# Reading a minibinder's interface with a LysR-type protein

The starting design is an 81-residue helical minibinder that lays its second helix across the target, supported by its third. The target is an HTH lysR-type domain-containing protein from an unclassified Limnohabitans, possibly just one domain of it.

Target sequence: MLHLSIEYKFSNKPTSNRLEHPLLVLLESVNETGSINKAAKHLGLSYRYVWGELKRWESELNTNLIVWGRTSKGAALTPEAMQFLEEVSKTEIDLALQIAHIKNRVEKCVSVLKNSRTMHLATH

Starting binder: MLSEKEVKKAFKKFKKLLKKLKEIAKKKGSEDALELYEAASRFLSRARKSMSSSGNKNEKEPAEISFIEIIKALQEFLKKQ

Modelled complex:
Amino acid sequence: MLHLSIEYKFSNKPTSNRLEHPLLVLLESVNETGSINKAAKHLGLSYRYVWGELKRWESELNTNLIVWGRTSKGAALTPEAMQFLEEVSKTEIDLALQIAHIKNRVEKCVSVLKNSRTMHLATH
Amino acid sequence: MLSEKEVKKAFKKFKKLLKKLKEIAKKKGSEDALELYEAASRFLSRARKSMSSSGNKNEKEPAEISFIEIIKALQEFLKKQ
């Protein structure tokens, strides 16, 4: 049975709460560019490295991720790889919603302290 | 499970929700709305392929269920803004 684990990270940079994994980076770039060579160039990696990593992941996961054998017409993701990216994006939506909820809770905690400080200042 | 007409309506509704998220991100400077807009945009792009596929109904029906659930979640977020 195929298992996928996804780790959550919190960053002190106000950028993206995206899931990060070497395979995701490769698949997203191939999907966006339509070719392994362009994906490699975009990532600052060699074509051979990206090709080898994709083959290694297909072996490790025991599933095809790239439609091989279409020769020089570029690269396409298999339906399985496209579904994987879709599920990742669903997970990223859920993550964004949960973080927004937690941030709202934290803001309420801070608001309690700010209101208390304002009350002390007003009564002095 | 959804008809072609219902799928088109759902995509149109999803796009309207994305537009509202983008407006809130700009008007209020909301990081949460911006993150949600970007994540939902990636999902929409990928879901179009799954739901427009004529050849695999086993993938199409679960994608349609997920799509509707996400529409509801986006609507709930927008109500709180």

On helix 2, binder Leu36, Ala39, Ala40 and Phe43 gather around target Ile93, while Asp32, Arg42 and Arg46 form salt bridges with target Lys103, Glu92 and Glu28, respectively. From helix 3, Ile70 meets target Lys90 and Ile93, and Phe77 meets Leu97.

Every structure and outcome here is a model's prediction, untested by experiment. Swaps are always in the binder, and each variant is compared with the parent sequence, the best design so far.

## Glu35Gly + Ser50Phe

Is Glu35Gly + Ser50Phe bad news for binding?

Result: Yes, predicted binding suffers. On helix 2, Glu35 gives up its contact with target Ser16 and its hydrogen bond to the Asn17 backbone, while Phe50 cannot keep serine's bond to target Glu86. Glycine may also loosen the helix. The parent stays.

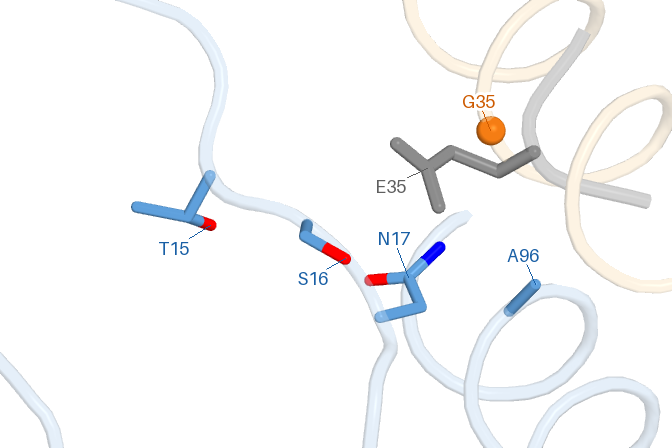
Glu35Gly near target Ser16 and Asn17, with the old side chain gray, the new one orange and target residues blue. Dashes in these pictures mark polar contacts in a single prediction; the text counts only contacts that most of the models share.

## Glu31Leu + Ala40Lys

Which binds more strongly, Glu31Leu + Ala40Lys or the parent?

Result: The parent, by a wide predicted margin. The model cannot place this variant reliably. Leucine cannot replace Glu31's salt bridge to target Lys103, and a long, charged lysine probably fits poorly where Ala40 nestles against target Ile93.

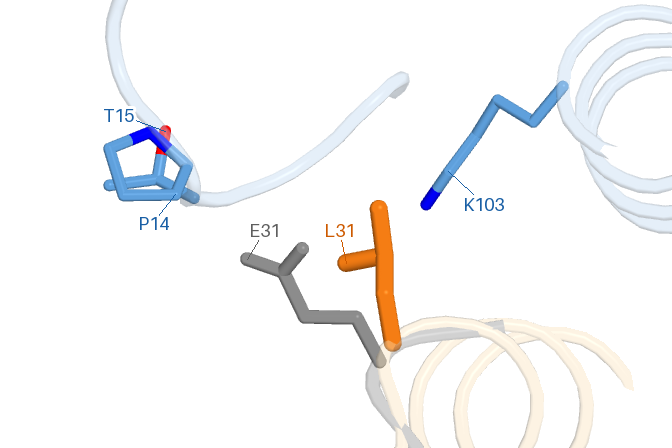
Glu31Leu near target Lys103, with the variant laid onto the parent's pose.

## Glu31Pro + Glu59Lys

After Glu31Pro + Glu59Lys, does the binder hold on more or less avidly?

Result: Apparently neither; predicted binding is about level, so the parent stays. Pro31 drops the bridge to target Lys103, loop residue Lys59 only grazes target Pro79 and Glu80, and binder Lys49 gains a bond to the target's Asn31 backbone. Glu31's bridge looks dispensable, casting suspicion on Lys40 in the previous variant.

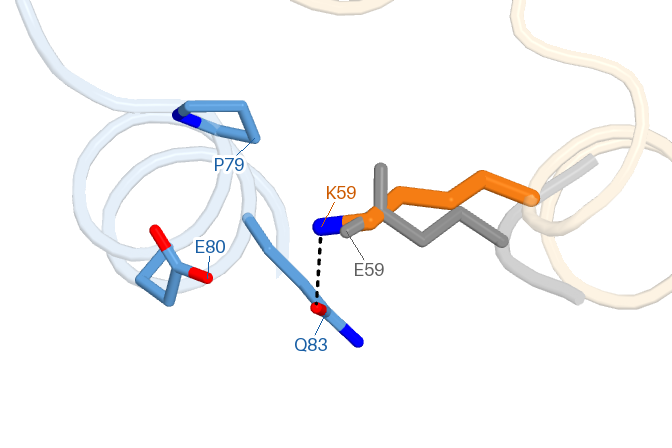
Glu59Lys near target Pro79, Glu80 and Gln83.

## Glu35Tyr + Ala39Asp

Does Glu35Tyr + Ala39Asp gain affinity?

Result: No, predicted affinity falls sharply, and no dependable pose emerges. Ala39 normally sits against target Glu92 and Ile93, where aspartate would face a like charge and a greasy surface. A bulky tyrosine beside the target's Ser16 loop may add to the trouble.

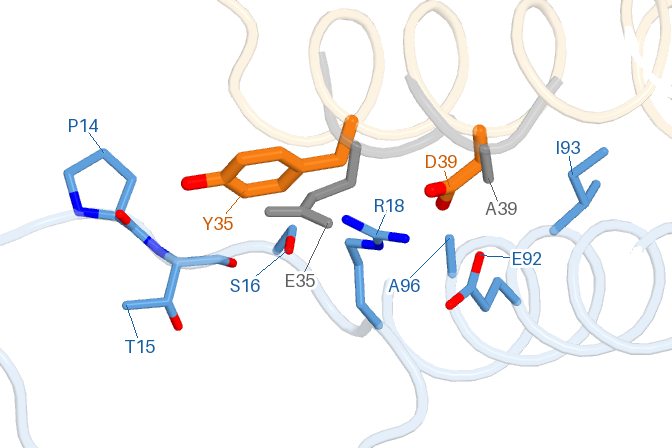
Ala39Asp and Glu35Tyr near target Ser16, Arg18, Glu92 and Ile93.

## Ala40Met + Glu59Pro

What is the binding outcome of Ala40Met + Glu59Pro?

Result: A large predicted reduction, with no trustworthy pose. Methionine is uncharged, so this second setback at position 40 suggests too little room against target Ile93. Glu59 hardly meets the target, though proline could distort its loop.

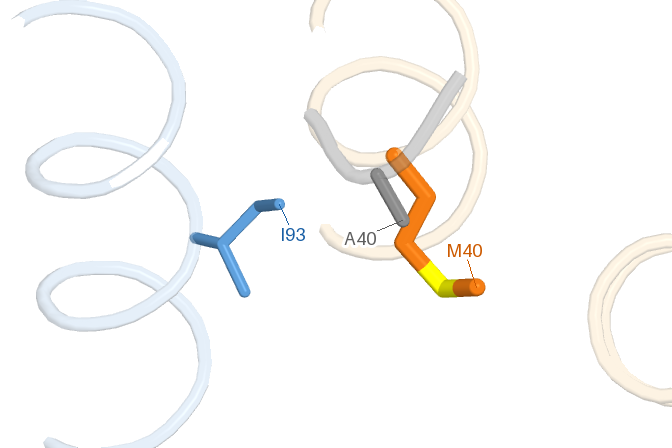
Ala40Met beside target Ile93.

## Ala39Ser + Phe43Leu

Does Ala39Ser + Phe43Leu spell trouble for binding?

Result: Yes, modelled binding weakens. Ser39 keeps target Ile93 but loses Glu92. Leu43 retains the ring's partners, target Glu86, Lys90 and Ile93, and adds Ser89. A polar group at 39 or the missing flat ring at 43 may make the fit less snug.

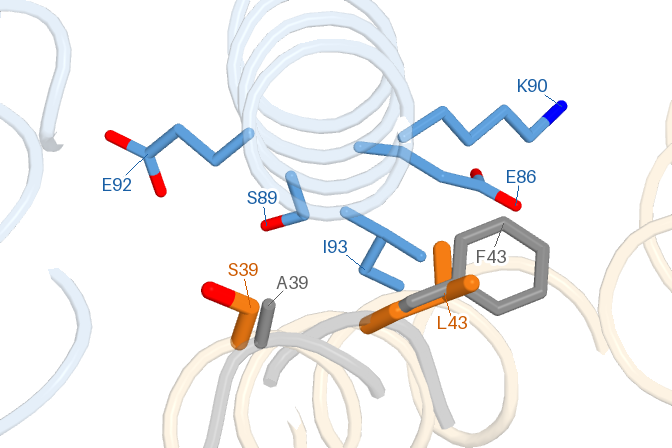
Phe43Leu and Ala39Ser against target Glu86, Ser89, Lys90, Glu92 and Ile93.

## Phe43Tyr + Ala47Lys

How does Phe43Tyr + Ala47Lys rank against the parent?

Result: The variant is predicted to bind more strongly and becomes the parent. Tyr43 keeps phenylalanine's contacts, and Lys47 only brushes target Glu86, though their opposite charges may help. Binder Lys49 gains a bond to the target's Asn31 backbone, while Ser50 loses its bond to Glu86. Neither swap can claim sole credit.

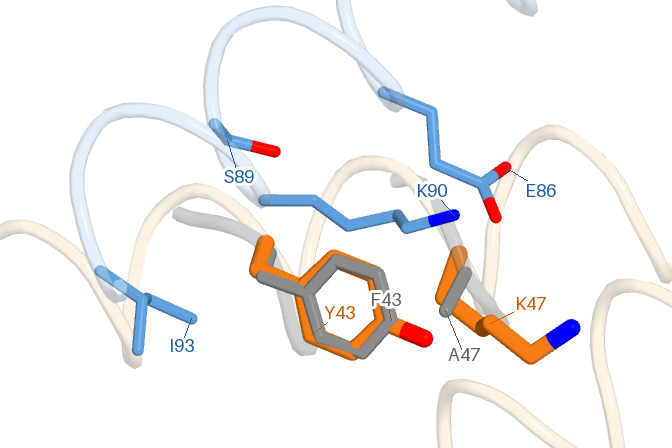
Phe43Tyr and Ala47Lys near target Glu86, Ser89, Lys90 and Ile93.

## Lys49Tyr + Phe77Val

Does Lys49Tyr + Phe77Val bind more or less avidly?

Result: Less avidly, the model suggests, so the parent stays. Tyr49 still touches target Met82 but loses lysine's hydrogen bonds to Asn31. On helix 3, the shorter Val77 scarcely reaches target Leu97. Either loss could matter.

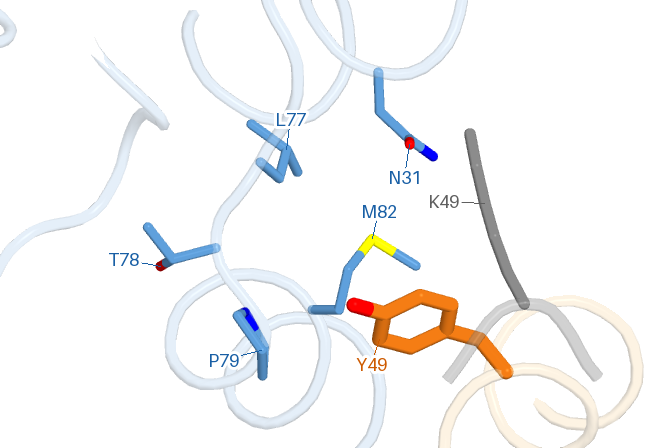
Lys49Tyr near target Asn31 and Met82.

## Ser53Leu + Ala73Lys

Does Ser53Leu + Ala73Lys raise affinity?

Result: Yes, predicted affinity improves, and both swaps carry forward. Ser53 had no lasting contact, whereas leucine extends helix 2's hydrophobic reach to target Pro79 and Met82. On helix 3, Lys73 lies along target Leu97, which alanine hardly reached, and forms a salt bridge with Asp94. Both plausibly help, and binder Ser50 regains its bond to Glu86.

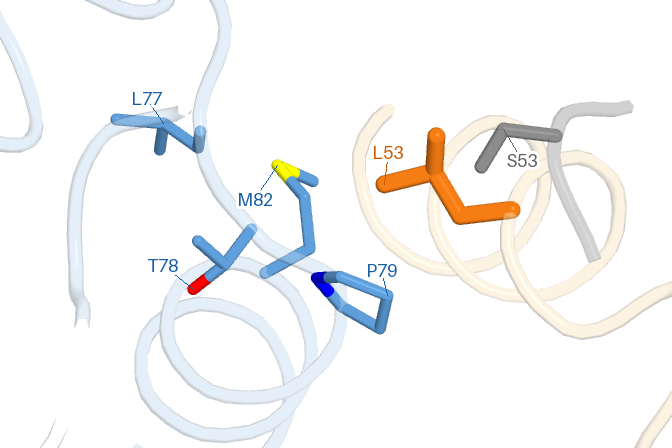
Ser53Leu beside target Leu77, Thr78, Pro79 and Met82.

## Ser45Arg + Arg46Tyr

What does Ser45Arg + Arg46Tyr do to binding?

Result: No meaningful predicted shift, so the parent stays. Tyr46 loses the salt bridge to target Glu28 and the bond to Leu85's backbone, but still covers Met82, Leu85, Glu86 and Ser89. Removing a positive charge near target Arg18 may compensate. Arg45 merely skims target Glu32.

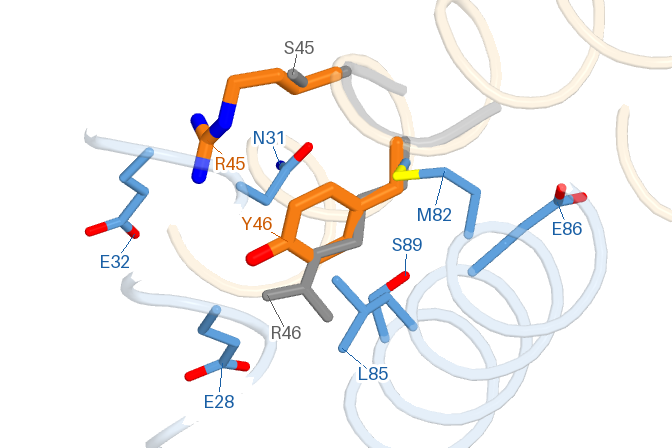
Arg46Tyr and Ser45Arg near target Glu28, Glu32, Met82, Leu85 and Glu86.

## Leu36Val + Arg46Met

Is Leu36Val + Arg46Met bad news at the interface?

Result: Yes, computed binding drops. Val36 trades target Ile93 for Ala96 while keeping Leu97. Met46 loses arginine's polar bonds and, unlike tyrosine, also loses target Met82 and Ser89. Thinner packing at either position is a plausible cause.

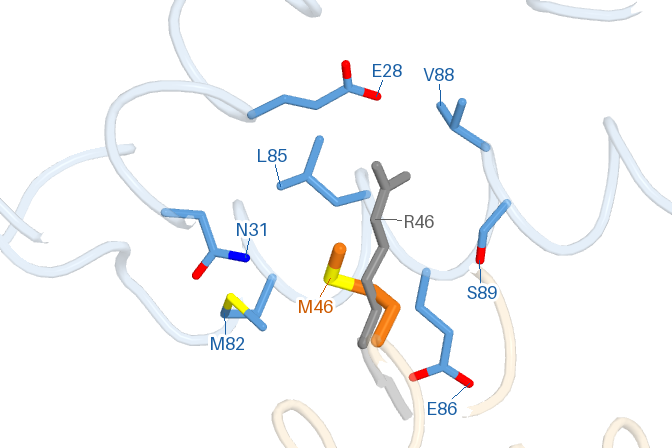
Arg46Met near target Glu28, Met82, Leu85, Glu86 and Ser89.

## Glu31Gln + Ser50Gly

Which holds the target more strongly, Glu31Gln + Ser50Gly or the parent?

Result: Neither; they look equivalent in the model, and the parent stays. Gln31, like Glu31 in this parent, only grazes target Lys103. Gly50 gives up the hydrogen bond to target Glu86, which therefore seems optional.

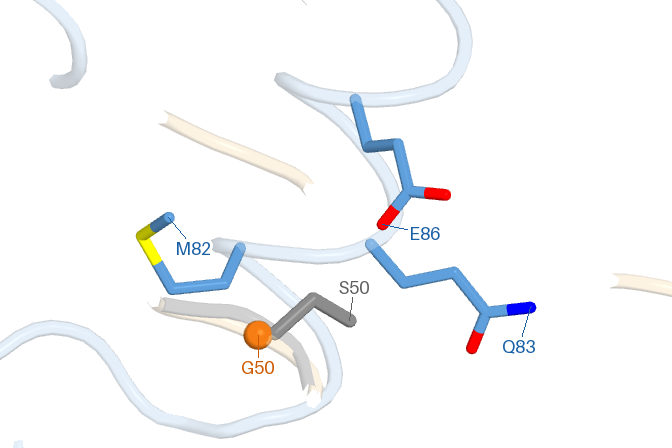
Ser50Gly near target Met82, Gln83 and Glu86.

## Lys49His + Ser50Lys

After Lys49His + Ser50Lys, is binding more or less avid?

Result: Less avid, by prediction. His49 keeps a bond to target Asn31 but loses the one to its backbone. Lys50 gains a bond to target Gln83 and a salt bridge with Glu86, yet binder Arg46 loses Met82 and Glu86, and Leu53 loses Pro79. New polar contacts may not repay disturbed packing.

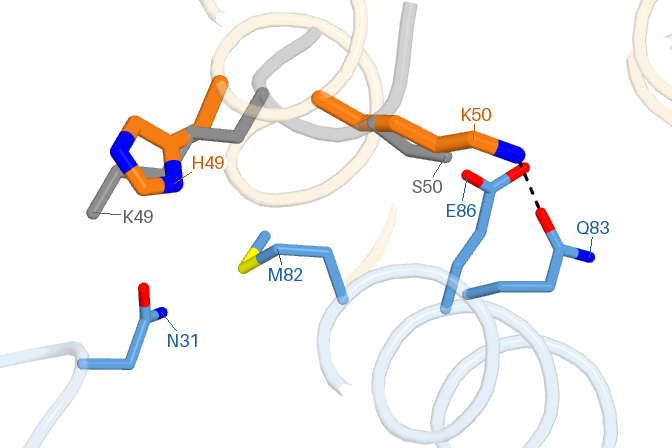
Ser50Lys and Lys49His near target Asn31, Met82, Gln83 and Glu86.

## Tyr43Ile + Lys47Ile

Does Tyr43Ile + Lys47Ile bring a gain in affinity?

Result: No, expected affinity falls steeply. Ile47 loses the salt bridge that Lys47 makes with target Glu86 in this parent. Ile43 touches the same residues as tyrosine, but binder Ala40 slips off target Ile93, hinting that a branched side chain seats the helix differently.

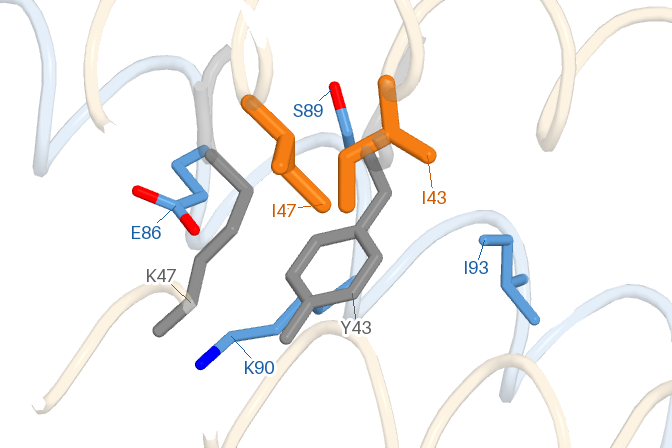
Tyr43Ile and Lys47Ile against target Glu86, Ser89, Lys90 and Ile93.

## Lys47Ala + Asn58Ala

What happens to binding with Lys47Ala + Asn58Ala?

Result: A predicted reduction. Loop position 58 has no stable target contact before or after, so the likelier cause is Lys47's lost salt bridge and packing with target Glu86. Binder Tyr43, Arg46 and Leu53 also lose some packing.

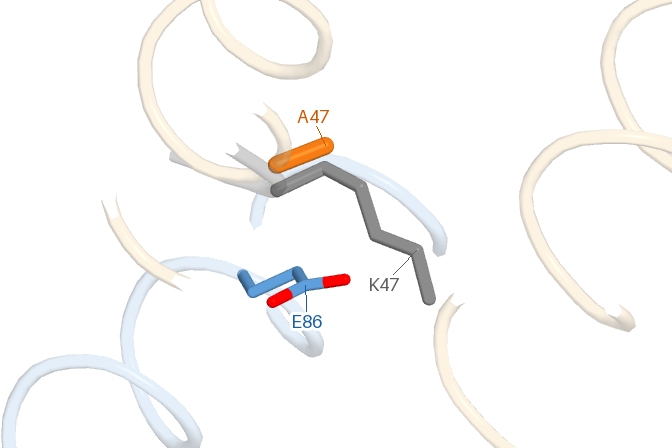
Lys47Ala beside target Glu86.

## Ala40Ile + Tyr43Glu

Does Ala40Ile + Tyr43Glu hurt binding?

Result: Yes, predicted binding suffers badly, and the pose is uncertain. Isoleucine probably crowds target Ile93, as other large residues at 40 seem to. Glu43 replaces a broad ring with a negative charge near target Glu86.

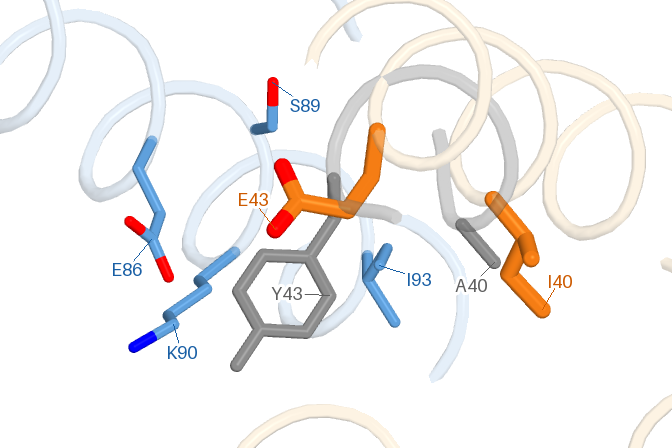
Tyr43Glu and Ala40Ile near target Glu86, Ser89, Lys90 and Ile93.

## Ala39Tyr + Lys73Tyr

How does Ala39Tyr + Lys73Tyr compare with the parent?

Result: The parent is predicted to bind far more strongly. Tyr39 gains hydrogen bonds to target Ser16 and the Asn17 backbone, but binder positions 36, 39 and 40 all lose Ile93, as though the ring props the helix away. Tyr73 keeps target Leu97 but forfeits the Asp94 salt bridge.

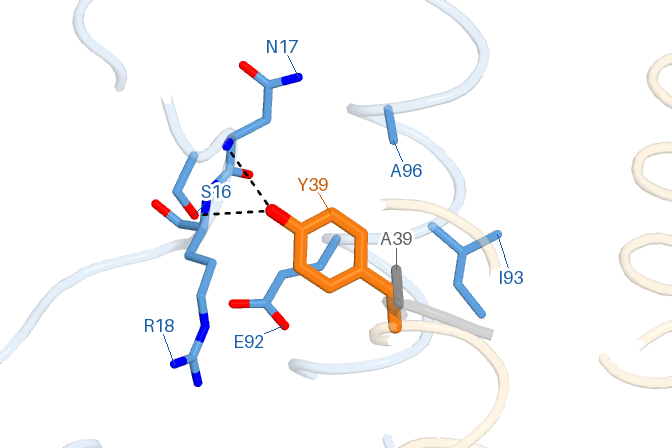
Ala39Tyr among target Ser16, Asn17, Arg18, Glu92, Ile93 and Ala96.

## What the target wants from a binder

The best design carries Phe43Tyr + Ala47Lys + Ser53Leu + Ala73Lys. It is predicted to bind far better than the start, with a confidently modelled interface.

Final binder: MLSEKEVKKAFKKFKKLLKKLKEIAKKKGSEDALELYEAASRYLSRKRKSMSLSGNKNEKEPAEISFIEIIKKLQEFLKKQ

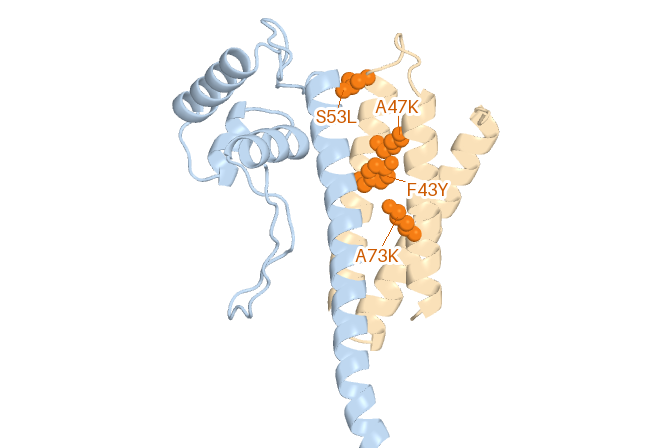
The final complex, target pale blue and binder pale orange, with side chains changed from the start as orange spheres.

Because the swaps come in pairs, each position's role is an inference. The predictions favor a close fit around target Ile93: alanines at binder positions 39 and 40, leucine at 36 and an aromatic ring at 43. Around that core, they favor hydrophobic contact from Leu53 to target Pro79 and Met82, and from Phe77 to Leu97. Lysines suit binder positions 47, 49 and 73, facing target Glu86, Asn31 and Asp94, respectively. Position 46 seems to need broad coverage from arginine or tyrosine, while 50 does best small and 31 is fairly forgiving.

The predictions argue against bulk or charge at 39 and 40, against losing the ring at 43, and against extra polar bonds that come at the cost of packing.